Researcher: The target is a putative acyl-CoA thioesterase from Pentapetalae: MARTPAAAAPNTSSEKTSSASTTTIIHKNLPPESANIVVEFFSDTATPDTSLNYNCNDFYSHLICDVLKADLVQHGRISCTVTVQPSVTNDYNGLHGGAIASIAERLAIACARTVVALDKQLFLGELSMSYLSVAAQNEVLAVDGSVVRSGRNLTVVAIEFRIKKTQKPVYLARATLYHMPASKL

The starting minibinder is: MKVEEVNVIEQGNRRVYGYDVINEEKGKDYNAFVELTLNEKGRVLKIDVEYYDPNSRQFILLYSKIYKKPRSIEEAVEEGIEKLKEYLGR

The predicted pose of the binder on its target:
Amino acid sequence: MARTPAAAAPNTSSEKTSSASTTTIIHKNLPPESANIVVEFFSDTATPDTSLNYNCNDFYSHLICDVLKADLVQHGRISCTVTVQPSVTNDYNGLHGGAIASIAERLAIACARTVVALDKQLFLGELSMSYLSVAAQNEVLAVDGSVVRSGRNLTVVAIEFRIKKTQKPVYLARATLYHMPASKL
Amino acid sequence: MKVEEVNVIEQGNRRVYGYDVINEEKGKDYNAFVELTLNEKGRVLKIDVEYYDPNSRQFILLYSKIYKKPRSIEEAVEEGIEKLKEYLGR
Repeated sequence: MARTPAAAAPNTSSEKTSSASTTTIIHKNLPPESANIVVEFFSDTATPDTSLNYNCNDFYSHLICDVLKADLVQHGRISCTVTVQPSVTNDYNGLHGGAIASIAERLAIACARTVVALDKQLFLGELSMSYLSVAAQNEVLAVDGSVVRSGRNLTVVAIEFRIKKTQKPVYLARATLYHMPASKL
Repeated sequence: MKVEEVNVIEQGNRRVYGYDVINEEKGKDYNAFVELTLNEKGRVLKIDVEYYDPNSRQFILLYSKIYKKPRSIEEAVEEGIEKLKEYLGR
């Protein structure tokens, strides 16, 4: 018996986003030092006023951060929302396979960051993807990353993409991240 | 031989302990894991003991047991550490 119950509530108001800030909830089971780093990871390319700026020097990071929003961050798990915007669709108006893999990689590193000691660098060693169906343009996905296990020098993260409204799984990923000591001064 | 806990991951009905197992006599270190499957009251139904083999890039199952009577987490972890020492210390 597994399962997240259906994601809860529908939401919110729709249109007025003038001064709306992106709000990420940080669970108390995550130490503040780790939380700060993880939050910065999701906002390090946030230039919220620049949806016009398709030619940023760090284009790839902007592209992913425009569509990937962290909703809840906790020890060993991050829950996100992805909106399939035109910028990340393929020629068939579905979420581009490369974008899916990039989202999975970014989320896997962030999840591992919530568990792995801060003095270790994280490197993606393996990423596997299962494409179960297609998320069409404008679809809203719930994307969850969960640490499966973490040891001395490796961490395994499982990632599941589901249609937020129906909870139907559309993509699955598994990542193995290796730990290395950070450089010293 | 030293067994040092590195992390504990709790997800749903699973609890996974990560260990660094150091066999100083053979000069080997292992990424090892004790995975517990819990019932709704937090008692242990199943234990799996594994390590990661970097040469094959696989997790190798050393020991697995389904308990007829659920155990406390402490009892299961103690058994898992005993099995790690038994299999990785020979």

Modeller: All structures and outcomes here are computed predictions, untested by experiment.

Researcher: What does p.Gly18Ser/p.Glu24Pro/p.Phe33Trp do to the binder?

Modeller: It is predicted to bind far worse. In the starting design, Phe33 rests against target Arg149, Ser150 and Gly151, Gly18 grazes Ser150, and Glu24 makes no lasting contact. The variant has no reliable placement, so the cause is unclear, though proline might distort the binder's loop. The starting design remains the parent.

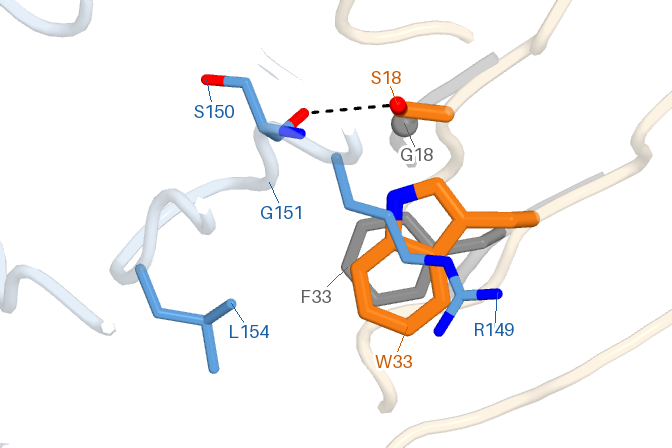
Substitutions p.Phe33Trp and p.Gly18Ser, with old side chains gray, new ones orange, and target Arg149, Ser150, Gly151 and Leu154 blue. These views use one predicted model apiece and draw its polar contacts as dashes; only those that persist from model to model count as bonds in the text.

Researcher: And p.Asn31Asp/p.Phe33Trp, both on strand 3?

Modeller: This pair is predicted to bind better and becomes the parent. Asp31 keeps asparagine's hydrogen bonds to target Arg152 and Asn153 and adds packing against Asn153. Trp33 retains phenylalanine's contacts, reaches target Leu154 and hydrogen-bonds to the Ser150 backbone. An acid plausibly suits this arginine-bearing loop, while indole offers a larger surface and a donor, but either substitution could be responsible.

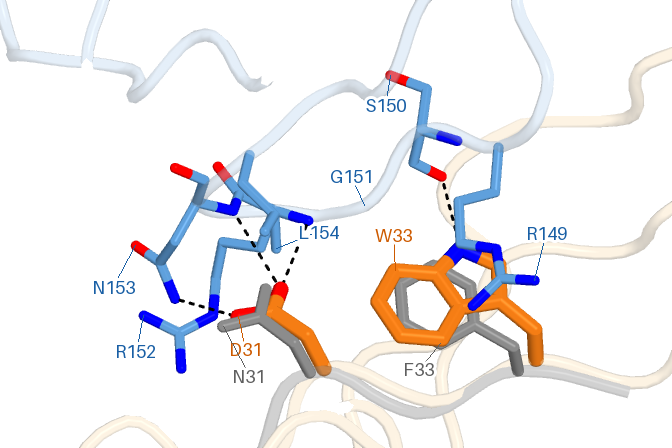
Substitutions p.Asn31Asp and p.Phe33Trp beside target Arg149 through Leu154.

Researcher: How does p.Asn7Leu/p.Ile9Val/p.Glu50Pro fare?

Modeller: Predicted binding is worse, so the parent stays. On strand 1, Leu7 loses asparagine's hydrogen bonds to target Ser150, and the shorter Val9 keeps target Val147 but misses Val115. Pro50 gives up a salt bridge to target Arg149 and may also disturb strand 4.

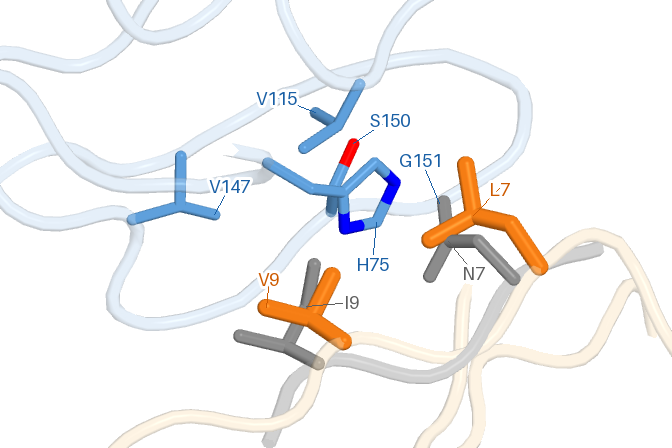
Substitutions p.Asn7Leu and p.Ile9Val near target Val115, Val147 and Ser150.

Researcher: What about p.Val16Trp/p.Trp33Gln/p.Phe59Gln?

Modeller: That variant is predicted to bind far worse and is dropped. The parent's Trp33 and Phe59 both lie against target Arg149 and Leu154, while Val16 only brushes Val148 and Arg149. No dependable complex emerges, but removing both rings probably strips away useful packing, and Trp16 may crowd the interface.

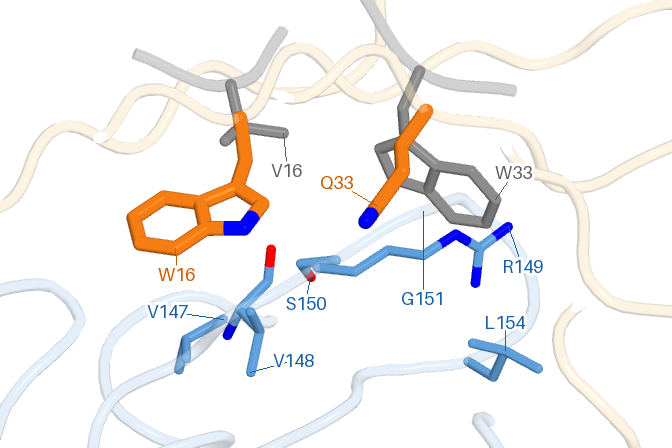
Substitutions p.Trp33Gln and p.Val16Trp with target Val147 through Gly151 and Leu154.

Researcher: What happens with p.Asn7Thr/p.Phe59Asp?

Modeller: It is predicted to bind worse than the parent. Thr7 keeps the hydrogen bond to target Ser150's backbone but loses the one to its side chain. On strand 5, Asp59 forms salt bridges with target Arg149 and Arg174, yet abandons Leu154 and Val156. Binder Trp33 also loses its hydrogen bond. The new charge pairs apparently cannot repay these losses.

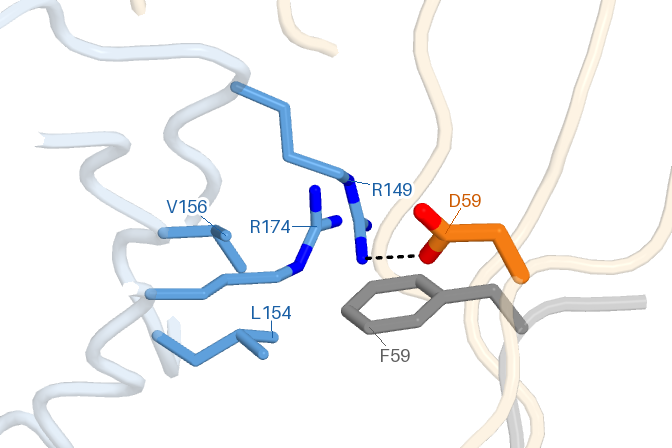
Substitution p.Phe59Asp among target Arg149, Leu154, Val156 and Arg174.

Researcher: And the trial of p.Arg14Lys/p.Asp20Glu/p.Asp31Leu?

Modeller: Far worse binding is predicted, with no trustworthy arrangement to inspect. In the parent, Arg14 hydrogen-bonds to target Val148's backbone, Asp20 pairs with target Arg152, and Asp31 hydrogen-bonds to the Arg152–Asn153 loop. Leucine's side chain cannot make those bonds, a plausible cause, although the charge-preserving substitutions may also matter.

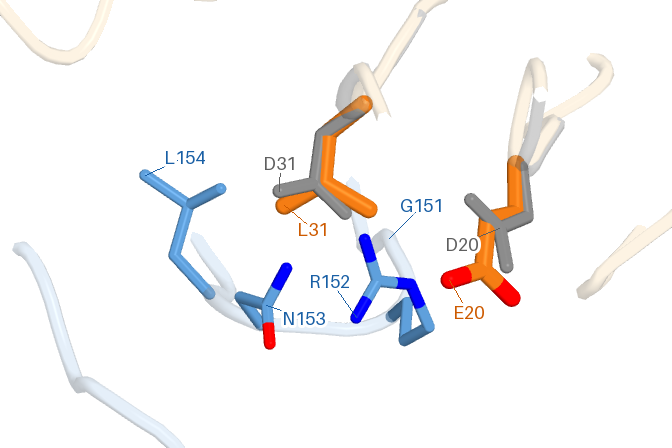
Substitutions p.Asp31Leu and p.Asp20Glu, overlaid on the parent's pose, by target Gly151 through Leu154.

Researcher: What comes of p.Arg14Ser/p.Asp29Ser/p.Glu50Asp?

Modeller: The design is predicted to bind better, and all three carry forward. Asp50 keeps the salt bridge to target Arg149 with a shorter side chain. Ser14 loses the hydrogen bond to target Val148, and Ser29 the salt bridge to target Arg152, while binder Val6 gains contact with Gly151. These contacts, mostly losses, do not explain the improvement.

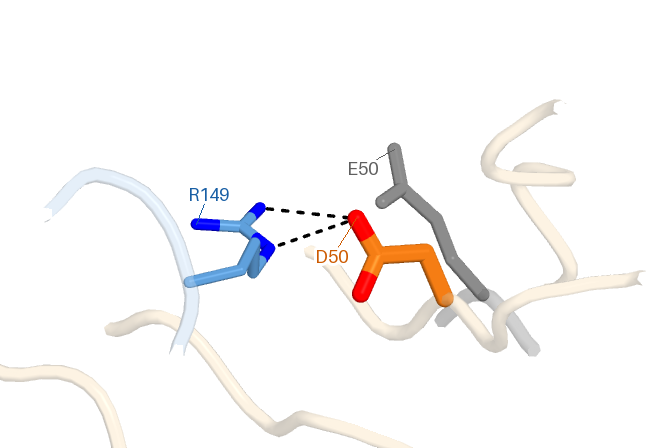
Substitution p.Glu50Asp beside target Arg149.

Researcher: How about p.Ile9Leu/p.Trp33Phe/p.Ile47Val?

Modeller: It is predicted to bind about as well, and the parent is retained. Leu9 keeps target Val115 and Val147 and adds Arg149. Phe33 loses target Leu154 and the Ser150 hydrogen bond, while binder position 47 stays out of steady contact. Either ring seems workable at 33, unless gains and losses cancel.

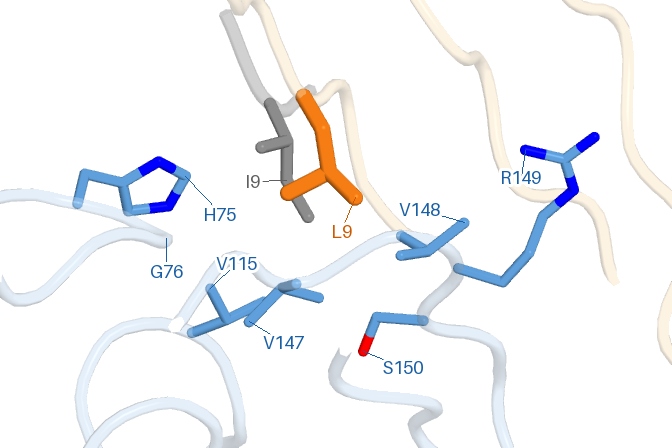
Substitution p.Ile9Leu near target Val115, Val147 and Arg149.

Researcher: What does p.Asp20Ser/p.Asp31Asn/p.Glu35Ser do?

Modeller: It is predicted to bind far worse and cannot be placed with confidence. The parent's Asp20 and Glu35 form salt bridges with target Arg152 and Arg149, respectively, and Asp31 holds the Arg152–Asn153 loop. Neutralizing all three probably spoils the charge match with this basic stretch.

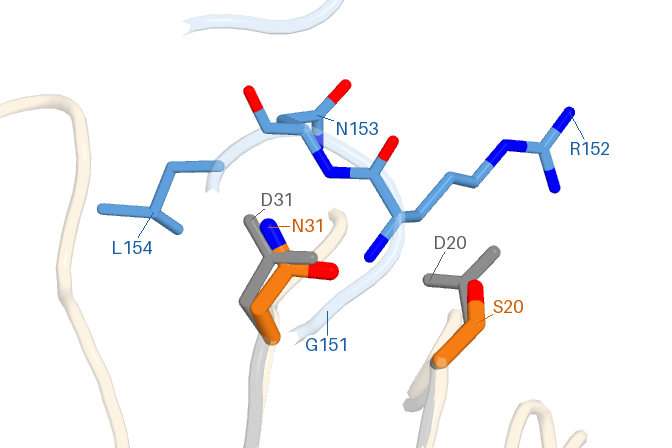
Substitutions p.Asp31Asn and p.Asp20Ser, overlaid on the parent's pose, by target Gly151 through Leu154.

Researcher: And p.Glu10Leu/p.Asp31Asn?

Modeller: The prediction is worse binding, so the parent stands. Asn31 loses the hydrogen bond to target Asn153's backbone and the packing against that residue. Neither Glu10 nor Leu10 steadily touches the target here. That points to a preference for aspartate at 31, perhaps because both its side-chain oxygens accept hydrogen bonds, though the substitution is not isolated.

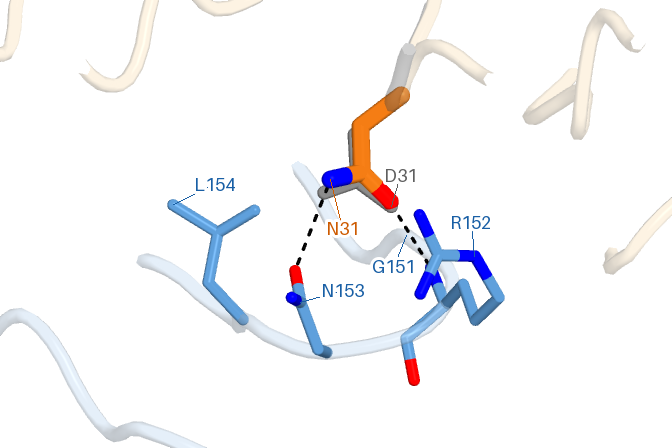
Substitution p.Asp31Asn against target Gly151 through Leu154.

Researcher: How does p.Val16Phe/p.Arg57Glu compare?

Modeller: It is predicted to bind far worse than the parent. On strand 2, Val16 touches target Arg149, whereas Phe16 touches Val148 instead. On strand 5, Arg57's salt bridge to target Glu126 gives way to two neighboring acids. Repulsion and added bulk could both contribute.

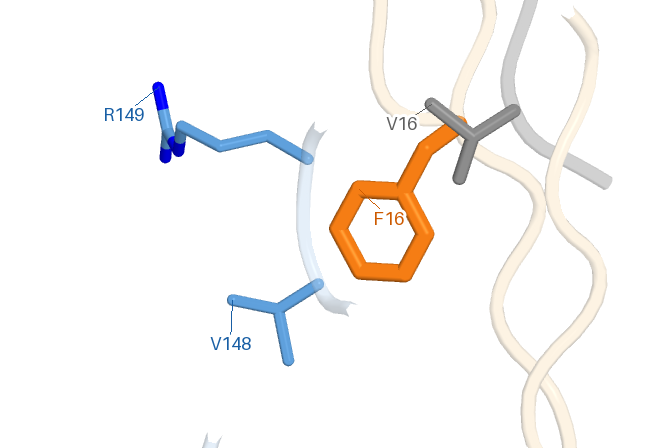
Substitution p.Val16Phe beside target Val148 and Arg149.

Researcher: What about p.Gly18Ser/p.Arg57Lys/p.Ile66Lys?

Modeller: Better binding is predicted, making this the parent. Where Gly18 only grazes target Ser150, Ser18 hydrogen-bonds to its backbone. Lys57 preserves the salt bridge to target Glu126, and binder position 66 has no lasting contact either way. The new bond is a plausible contributor. With Ser18 and Trp33 now tolerated together, suspicion for the first trial falls on Pro24, although the background differs.

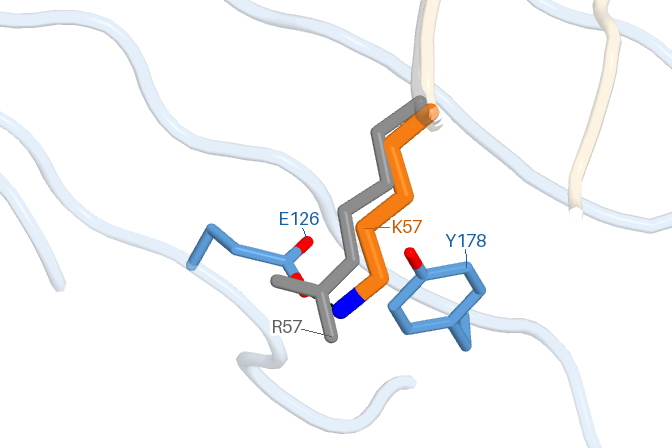
Substitution p.Arg57Lys, with the old binder overlaid on the new pose, near target Glu126 and Tyr178.

Researcher: What happens with p.Glu4Phe/p.Gln11Lys/p.Glu35Gln?

Modeller: This variant is predicted to bind far worse and is set aside. Phe4 loses the salt bridge to target Arg152. Gln35 replaces bridges to target Arg3 and Arg149 with a hydrogen bond to Arg149. Lys11 trades hydrogen bonds with target Gly76 and Ser146 for one to Val147's backbone. Each substitution makes the binder more positive, which probably suits these arginines poorly.

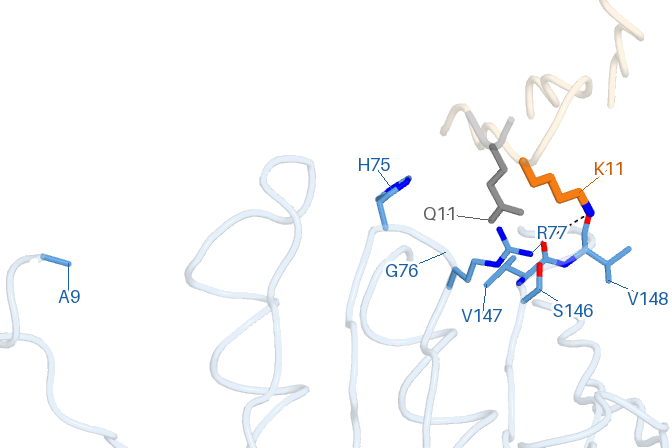
Substitution p.Gln11Lys near target Gly76, Arg77, Ser146 and Val147.

Researcher: And p.Ile9Tyr/p.Val16Glu/p.Leu61Tyr?

Modeller: Predicted binding is far worse than the parent's. Tyr9 leaves target Val115 and Val147 for Ser150, and Tyr61 loses leucine's contacts with target Met1 and Arg3. Glu16 gains a salt bridge to target Arg149, but binder Glu35 loses its own. The tyrosines may be too bulky, and the added acid seems merely to displace another.

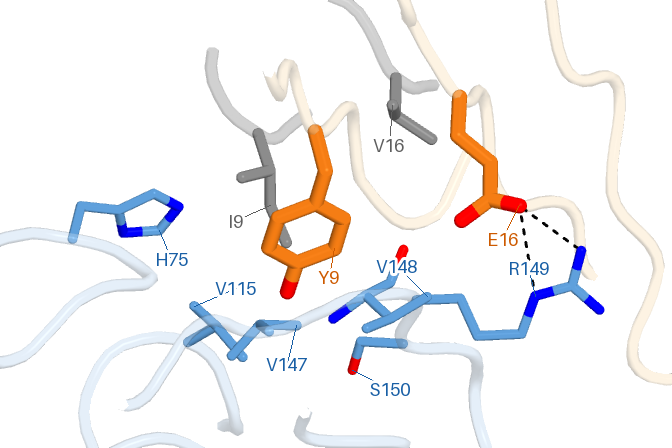
Substitutions p.Ile9Tyr and p.Val16Glu with target Val115, Val147, Arg149 and Ser150.

Researcher: How does p.Glu4Asp/p.Gly12Leu fare?

Modeller: It is predicted to bind far worse. Asp4 loses the salt bridge to target Arg152, perhaps for lack of reach. In the binder's loop, Leu12 loses glycine's backbone hydrogen bonds to target Ala9 and Asn11, and neighboring Gln11 releases target Gly76. Glycine may allow a turn that leucine resists.

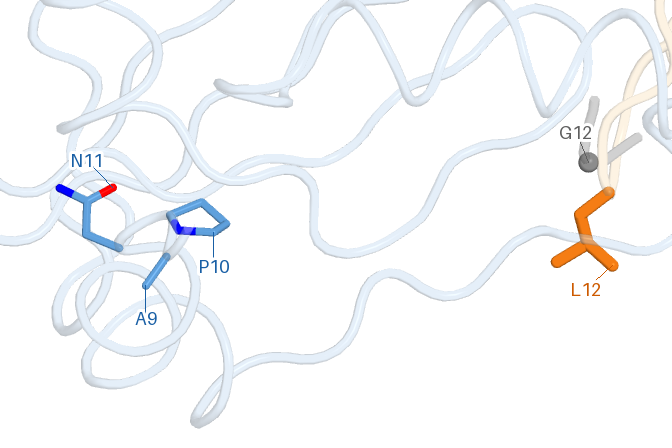
Substitution p.Gly12Leu beside target Ala9, Pro10 and Asn11.

Researcher: Which design is best overall?

Modeller: The current parent, carrying p.Arg14Ser/p.Gly18Ser/p.Asp29Ser/p.Asn31Asp/p.Phe33Trp/p.Glu50Asp/p.Arg57Lys/p.Ile66Lys, is predicted to bind far better than the start, with a confidently modelled interface. Its sequence is: MKVEEVNVIEQGNSRVYSYDVINEEKGKSYDAWVELTLNEKGRVLKIDVDYYDPNSKQFILLYSKKYKKPRSIEEAVEEGIEKLKEYLGR

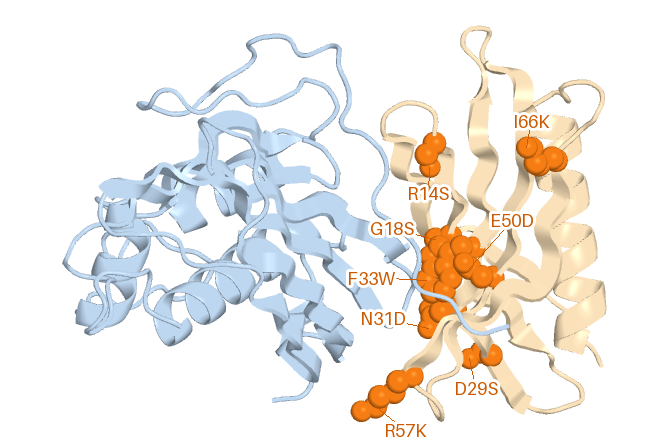
The final complex, with the target pale blue, the binder pale orange and side chains that differ from the start as orange spheres.

Researcher: So what does this target want from a binder?

Modeller: The predictions favor an acidic sheet against target Arg149 through Leu154. Binder Glu4 and Asp20 pair with target Arg152, and binder Glu35 and Asp50 with target Arg149 and Arg3. The binder's Asp31 hydrogen-bonds to the Arg152–Asn153 loop, while its Asn7, Ser18 and Trp33 engage target Ser150's backbone.

Around these, the predictions favor aromatic rings at binder positions 33 and 59, isoleucine or leucine at 9 against target Val115 and Val147, and a positive charge at 57 facing target Glu126. They also support keeping binder Gln11 for target Gly76 and Ser146, and binder Gly12 and Leu61 for the target's N-terminal segment.

They disfavor neutralizing the arginine-facing acids at 4, 20, 31 and 35, putting an acid at 57 or 59, adding large rings at 9 or 16, and placing proline at 24 or 50. Because every trial combines substitutions, each single-position preference remains an inference.